How does a binder grip a surface where greasy side chains lie among charges and exposed backbone? It must cover the hydrophobic groups without stranding polar ones away from water. The target posing this problem is a bacterial Ig-like domain-containing protein from unclassified Gemmatimonadota, and its partner is a 94-residue minibinder. All structures and outcomes here are computed, not measured.

Target sequence: MRIRYSNVVRVLLTAVASACFTGTGSGLTGISGGDNGGSTTAPVLGFFVQPNSANAGQVISPPVEVVVRDSVGSIDSSFTESVTVGLASNPTGASLSGATLVRPVNGIATFSTLRIDKAGTYTLQASASDAATVTSTAFSIATVTTP

Starting binder: DEYKLEMLYRFLIEVNGYSEEEAKEYVRNYRIAYENVEDEELRKVLEKKLTDVYIVYRKYRKNPSYYKSEANFENIREYGRRLVKLLEALLEAQ

Predicted complex (target, then binder):
Amino acid sequence: MRIRYSNVVRVLLTAVASACFTGTGSGLTGISGGDNGGSTTAPVLGFFVQPNSANAGQVISPPVEVVVRDSVGSIDSSFTESVTVGLASNPTGASLSGATLVRPVNGIATFSTLRIDKAGTYTLQASASDAATVTSTAFSIATVTTP
Amino acid sequence: DEYKLEMLYRFLIEVNGYSEEEAKEYVRNYRIAYENVEDEELRKVLEKKLTDVYIVYRKYRKNPSYYKSEANFENIREYGRRLVKLLEALLEAQ
Repeated sequence: MRIRYSNVVRVLLTAVASACFTGTGSGLTGISGGDNGGSTTAPVLGFFVQPNSANAGQVISPPVEVVVRDSVGSIDSSFTESVTVGLASNPTGASLSGATLVRPVNGIATFSTLRIDKAGTYTLQASASDAATVTSTAFSIATVTTP
Repeated sequence: DEYKLEMLYRFLIEVNGYSEEEAKEYVRNYRIAYENVEDEELRKVLEKKLTDVYIVYRKYRKNPSYYKSEANFENIREYGRRLVKLLEALLEAQ
């Protein structure tokens, strides 16, 4: 049996790669303004472990993870530039603290010390050199008050 | 290489929910596809997809509780699904 490069195989391989991108997130650019300035070789970020709900001042656990992918959706283990996380929406004026700038290991950056100081509903935004930003799912920070 | 294939076998069972016989079949399908692909770039894609599964499986085994939520579990499950679909497409296209 021989597997040859063909138009059918190219179409199927492209469809598999596209389905993966669709299944893990939608935008390849960080700014949705109707202008697609991104390169096809640019790294693509995704939240691999989403931020979980926590109490104000408590470390967000499990650690948030951001994966760096190449243009075909594979993990870019050669990417060594730092990944930065910040608040994407901050209606309360809360502070995001902990190590917010992390260098990936095997293409995955792990944020194990993040905390937010005010109750509210938030999303995180991840960024890296030459990559469009990506936004996490929403999560809640609760006030823990004990009389 | 054989270590990564063992990890693929375990991943397909533990994460994707395949039976042992199905997982053995997909590992066998990987070997067949890898040996018969003539396009060097496509061979590199196969290697890279296997390496992705290996990386993800190590992280899953180290901290399984990180992936309990459906969103997080779907992120890891997708890597096995993508490799299986690629193998099916390659073997069907000969």

Each variant mutates the baseline, meaning the best binder so far.

## Variant 1

What does K59→R/A71→Q do? Binder K59 pairs with target E65 and rests against I108; A71 has no steady partner.

Prediction: Predicted binding is essentially unchanged, and the baseline stays. R59 keeps both contacts and adds a hydrogen bond to target T110, while Q71 grazes the target in a shifted pose.

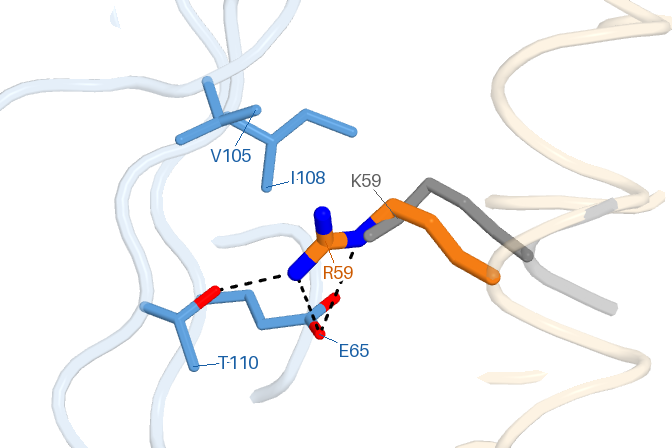
K59→R, old side chain gray and new orange, with target E65, I108 and T110 in blue. These views use one predicted model apiece and draw its polar contacts as dashes; a bond that most other predictions lack is treated as absent in the text.

## Variant 2

How does D52→Y/K59→R fare? Binder D52 hydrogen-bonds to target S74 and the I75 backbone; K59 pairs with target E65.

Prediction: It ranks far worse, with no reliable binding pose. Bulky tyrosine may not fit aspartate's polar niche.

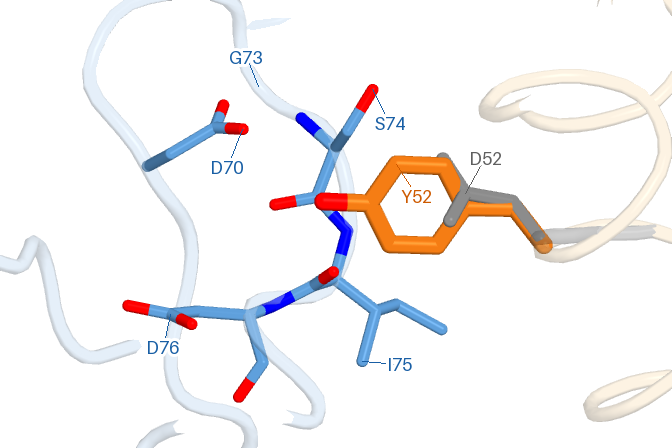
D52→Y overlaid on the baseline pose, near target S74 and I75.

## Variant 3

What follows from A33→G/Y66→R? Binder A33 brushes target I3, and Y66 lies against target P62 and P63.

Prediction: The pair is predicted to be very damaging, leaving the pose uncertain. Glycine may loosen its helix, and arginine may suit the prolines less than a ring does.

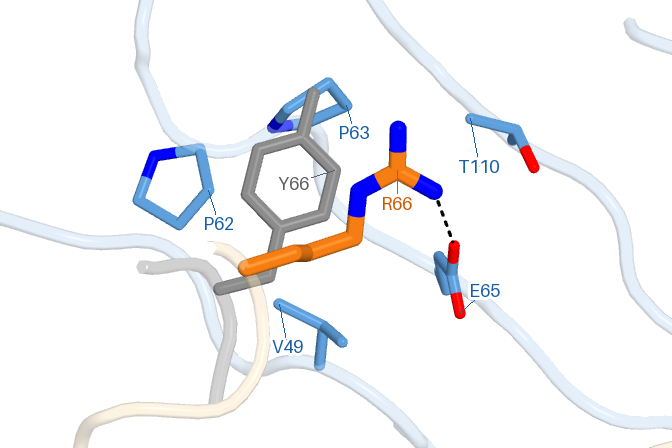
Y66→R beside target P62, P63 and E65.

## Variant 4

Binder D39 touches target Y5, while Y67 covers target F48 and V49 and hydrogen-bonds to E65. What about D39→L/Y67→I?

Prediction: Predicted binding is sharply reduced, and no convincing complex emerges. Losing Y67's ring and hydroxyl is a plausible cause.

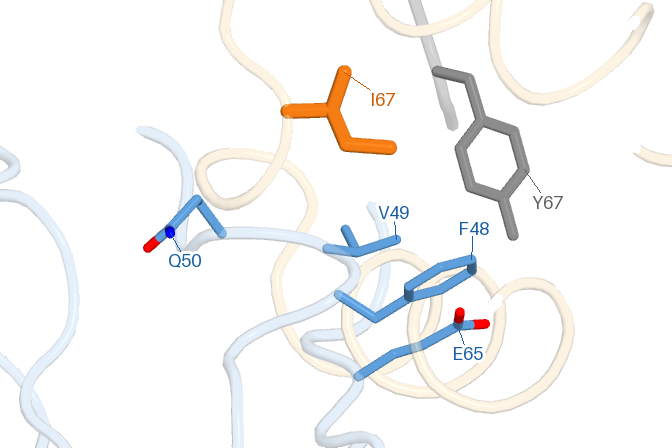
Y67→I overlaid on the baseline pose, near target F48, V49 and E65.

## Variant 5

And N36→Y/Y67→I? Binder N36 touches target M1 and bonds backbone to backbone with I3; Y67 spans target F48, V49 and E65.

Prediction: This ranks far worse, without a dependable pose. The shared Y67→I is the suspect, though it is never tested alone.

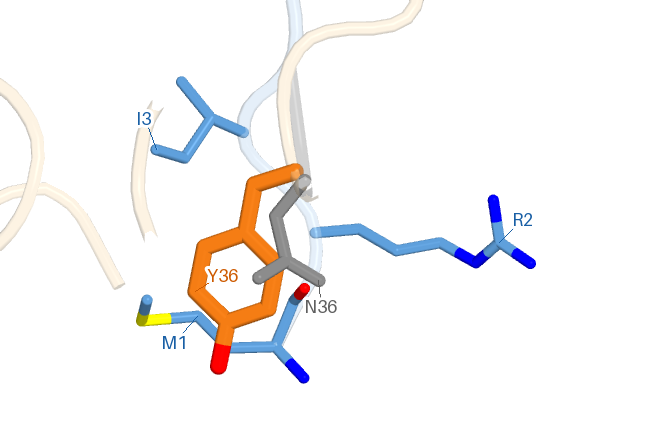
N36→Y overlaid on the baseline pose, near target M1, R2 and I3.

## Variant 6

What happens with K59→R/P64→R? Binder K59 meets target E65 and I108; P64 makes no lasting contact.

Prediction: The modelled interface deteriorates greatly. The pose shifts, R59 again reaches target T110, and R64 finds no partner. These contacts do not explain the drop; perhaps the proline shapes its helix.

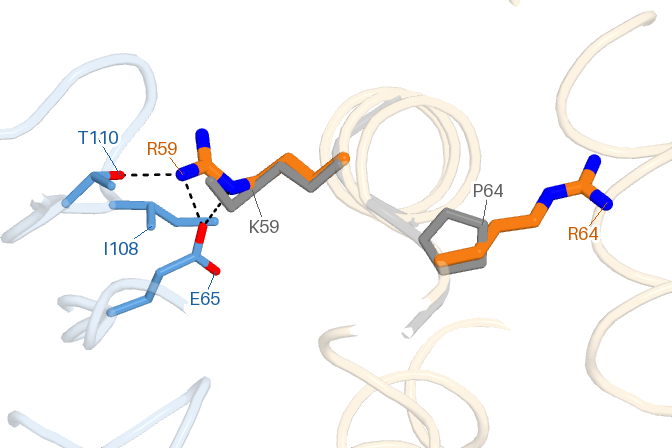
K59→R/P64→R with target E65, I108 and T110, the old binder overlaid on the new pose.

## Variant 7

Binder D52 bonds to target S74 and I75, and Y66 covers target P62 and P63. How does D52→P/Y66→W compare?

Prediction: It is predicted to be very harmful. W66 keeps the proline contacts, but P52 touches target I75 without hydrogen bonds, and the pose moves. Proline probably also strains its helix.

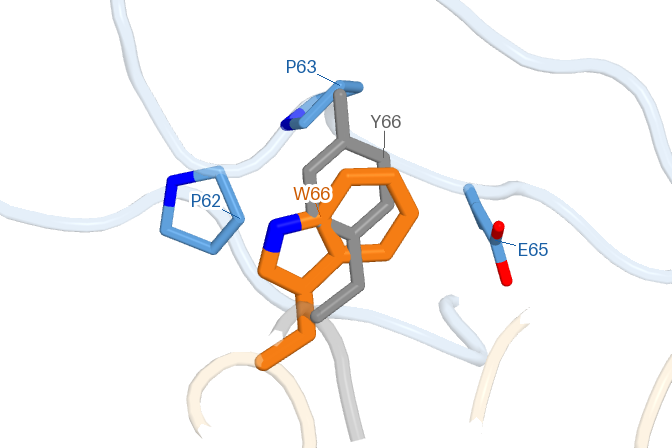
Y66→W beside target P62, P63 and E65.

## Variant 8

What does I32→W/N72→W bring? Binder I32 has no steady contact; N72 touches target V49 and hydrogen-bonds to the Q50 backbone.

Prediction: The variant ranks far worse and cannot be placed confidently. Tryptophan may be too large to approach that backbone.

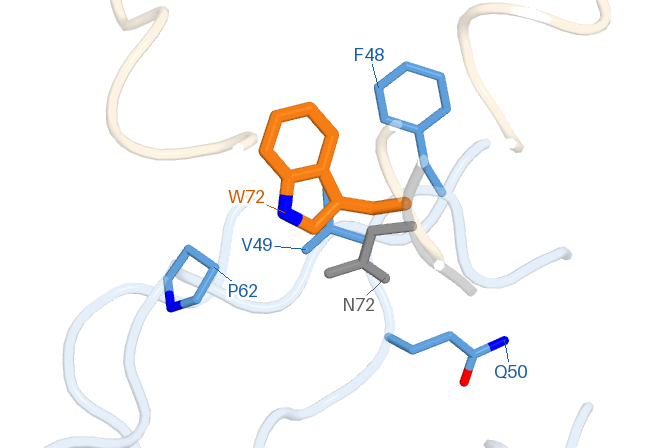
N72→W near target F48, V49 and Q50.

## Variant 9

What about Y66→K/N75→Y? Binder Y66 covers the target prolines, and N75 hydrogen-bonds to the backbone of target F47 and F48.

Prediction: Predicted binding is greatly reduced. K66 pairs with target E65, and Y75 reaches target F21, V67 and R69. Those gains apparently cannot repay the lost backbone bonds and binder Y67's lost bond to E65.

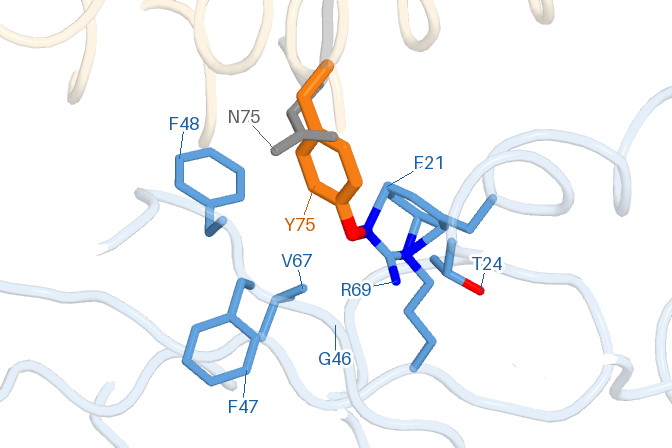
N75→Y among target F21, F47, F48, V67 and R69.

## Variant 10

Binder N72 holds target V49 and Q50, while terminal Q94 has no regular partner. What comes of N72→W/Q94→I?

Prediction: The pair is predicted to be highly damaging, with no settled pose. Recurring with a different companion, N72→W looks the likelier cause.

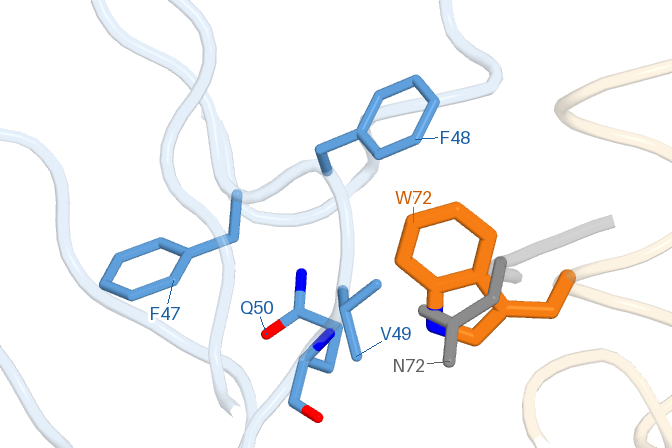
N72→W near target F47, F48, V49 and Q50.

## Variant 11

How does K48→H/Y66→I fare? Binder K48 pairs with target D70 and touches S74; Y66 rests on target P62 and P63.

Prediction: It ranks far worse. H48 loses the salt bridge, I66 trades target P63 for V49, and binder Y67 releases target E65. Any of these losses could contribute.

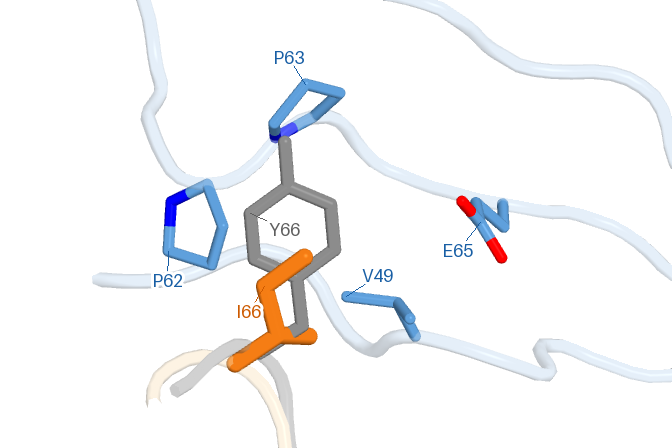
Y66→I beside target V49, P62 and P63.

## Variant 12

What does N36→F/Y79→F do? Binder N36 meets target M1 and I3; Y79 lies against target F48 and I75 and hydrogen-bonds to R69.

Prediction: The modelled interface improves, and this becomes the baseline. In a shifted pose, F36 meets target Y5, F79 nestles against target F48, R69 and I75, and binder E78 pairs with R69. These gains may outweigh the lost bonds to target D70 and S74, though neither mutation is isolated.

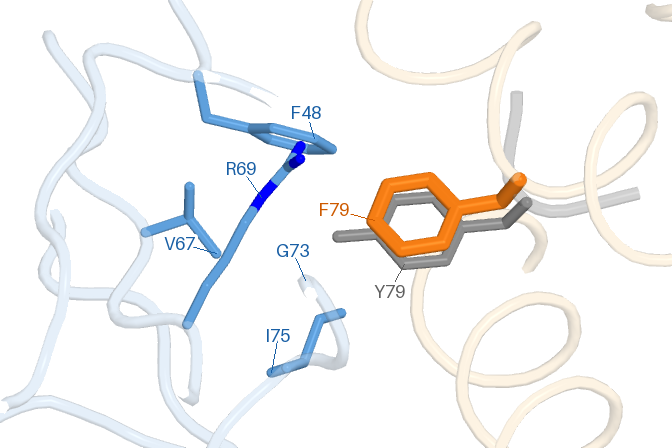
Y79→F among target F48, R69 and I75.

## Variant 13

Binder K59 pairs with target E65, and A93 touches target V8. What follows from K59→E/A93→T?

Prediction: Predicted binding is strongly reduced. The pose moves, T93 reaches target R4 and V9, and E59 sits near target E65. Repulsion between the glutamates is the likely cost.

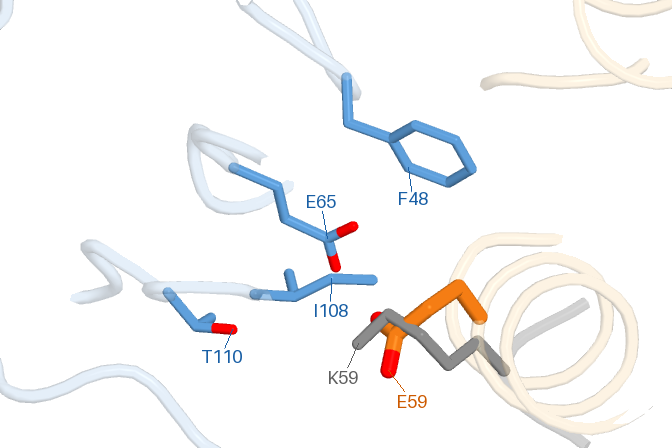
K59→E near target F48, E65 and I108.

## Variant 14

And I55→H/N75→W? Binder I55 touches target N106; N75 bonds to the target backbone at F47 and F48.

Prediction: This is predicted to be very harmful, and no trustworthy pose results. As with tyrosine, a large ring at 75 probably sacrifices the backbone bonds.

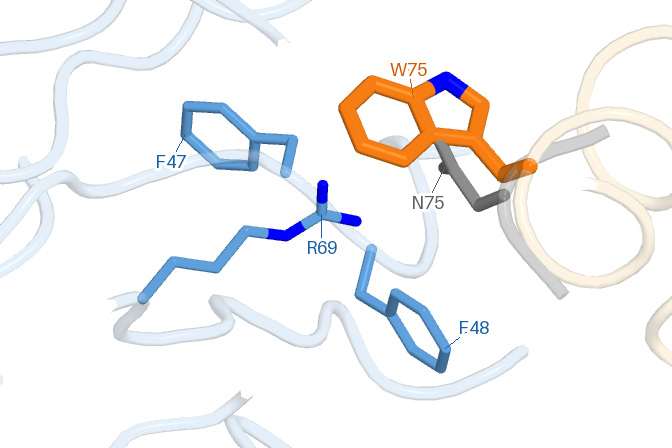
N75→W overlaid on the baseline pose, near target F47, F48 and R69.

## Variant 15

What about R82→L/Q94→F? Binder R82 bonds to the backbone of target C20 and G73, close to positively charged R69; Q94 lacks a steady contact.

Prediction: The pair is predicted to be tolerated, without advantage, and is not kept. L82 touches target V16 and C20, while F94 stays unengaged. Relief from repulsion may offset the lost hydrogen bonds.

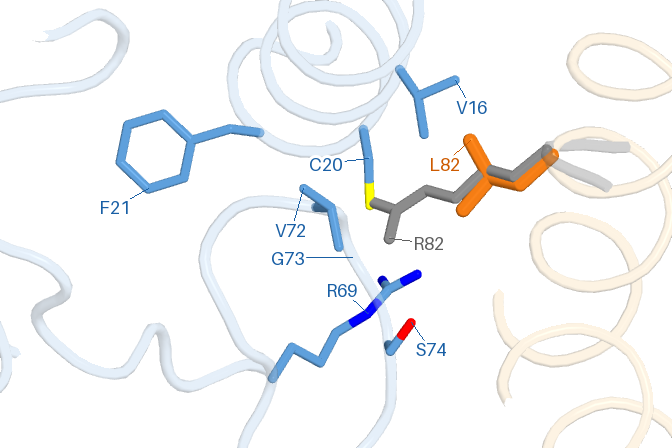
R82→L near target V16, C20, R69 and G73.

## Variant 16

How does K49→R/K59→R compare? Binder K49 has no stable partner in this baseline; K59 meets target E65 and I108.

Prediction: It ranks better and becomes the baseline. R49 skims target V16, while R59 keeps its contacts and adds a hydrogen bond to target T110. That bond may help, but earlier variants with K59→R bring no gain, so any benefit seems to depend on context.

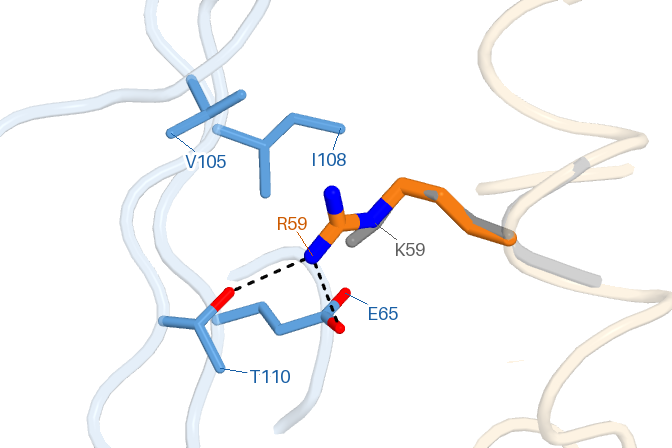
K59→R beside target E65, I108 and T110.

## Variant 17

Binder V56 and Y67 both touch target F48, and Y67 also meets target V49 and E65. What does V56→M/Y67→F do?

Prediction: The modelled interface deteriorates severely. M56 reaches target I75, F67 cannot hydrogen-bond to target E65, and the shifted pose breaks binder E78's salt bridge. The missing hydroxyl alone seems insufficient, since variant 15 loses that bond harmlessly; methionine's length may contribute.

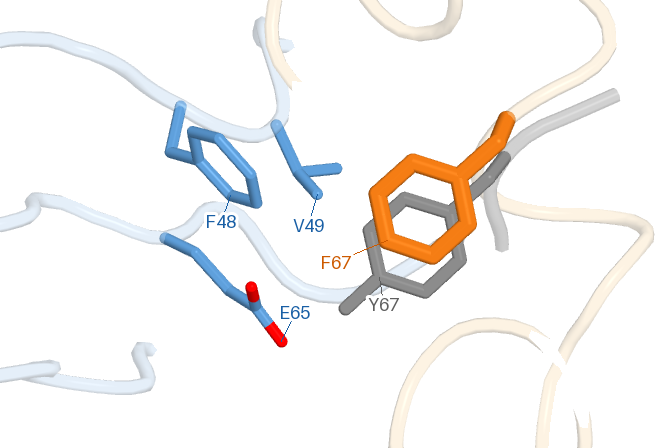
Y67→F beside target F48, V49 and E65.

## What the target wants

The best design is variant 16, carrying N36→F/K49→R/K59→R/Y79→F. It ranks far better than the start, with a confidently predicted interface.

Final binder: DEYKLEMLYRFLIEVNGYSEEEAKEYVRNYRIAYEFVEDEELRKVLEKRLTDVYIVYRRYRKNPSYYKSEANFENIREFGRRLVKLLEALLEAQ

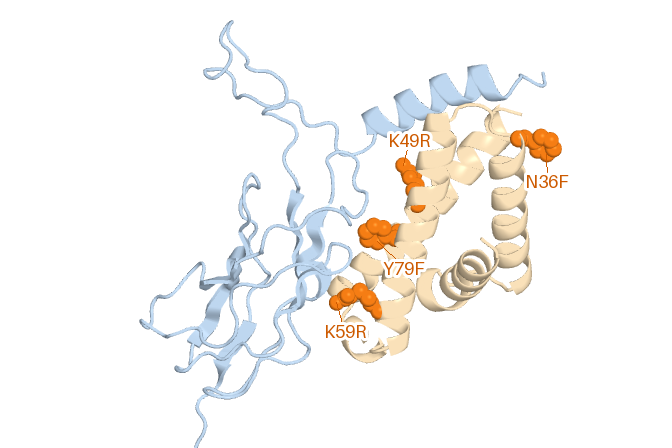
The final complex, target pale blue and binder pale orange, with mutated side chains as orange spheres.

The predictions favor hydrophobic cover around target F48 and I75, supplied by binder I55, V56, Y67, I76 and F79. Flanking rings at binder 36 and 66 meet target Y5 and the P62–P63 pair. Small polar side chains at binder 52, 72 and 75 hydrogen-bond to exposed target backbone. Charges are complementary, with a positive residue at binder 59 facing target E65 and a negative one at binder 78 facing target R69.

Because mutations come in pairs, individual blame remains an inference. Still, the predictions disfavor large rings at binder 52, 72 or 75, proline at 52, negative charge at 59, and replacing P64, Y66 or Y67.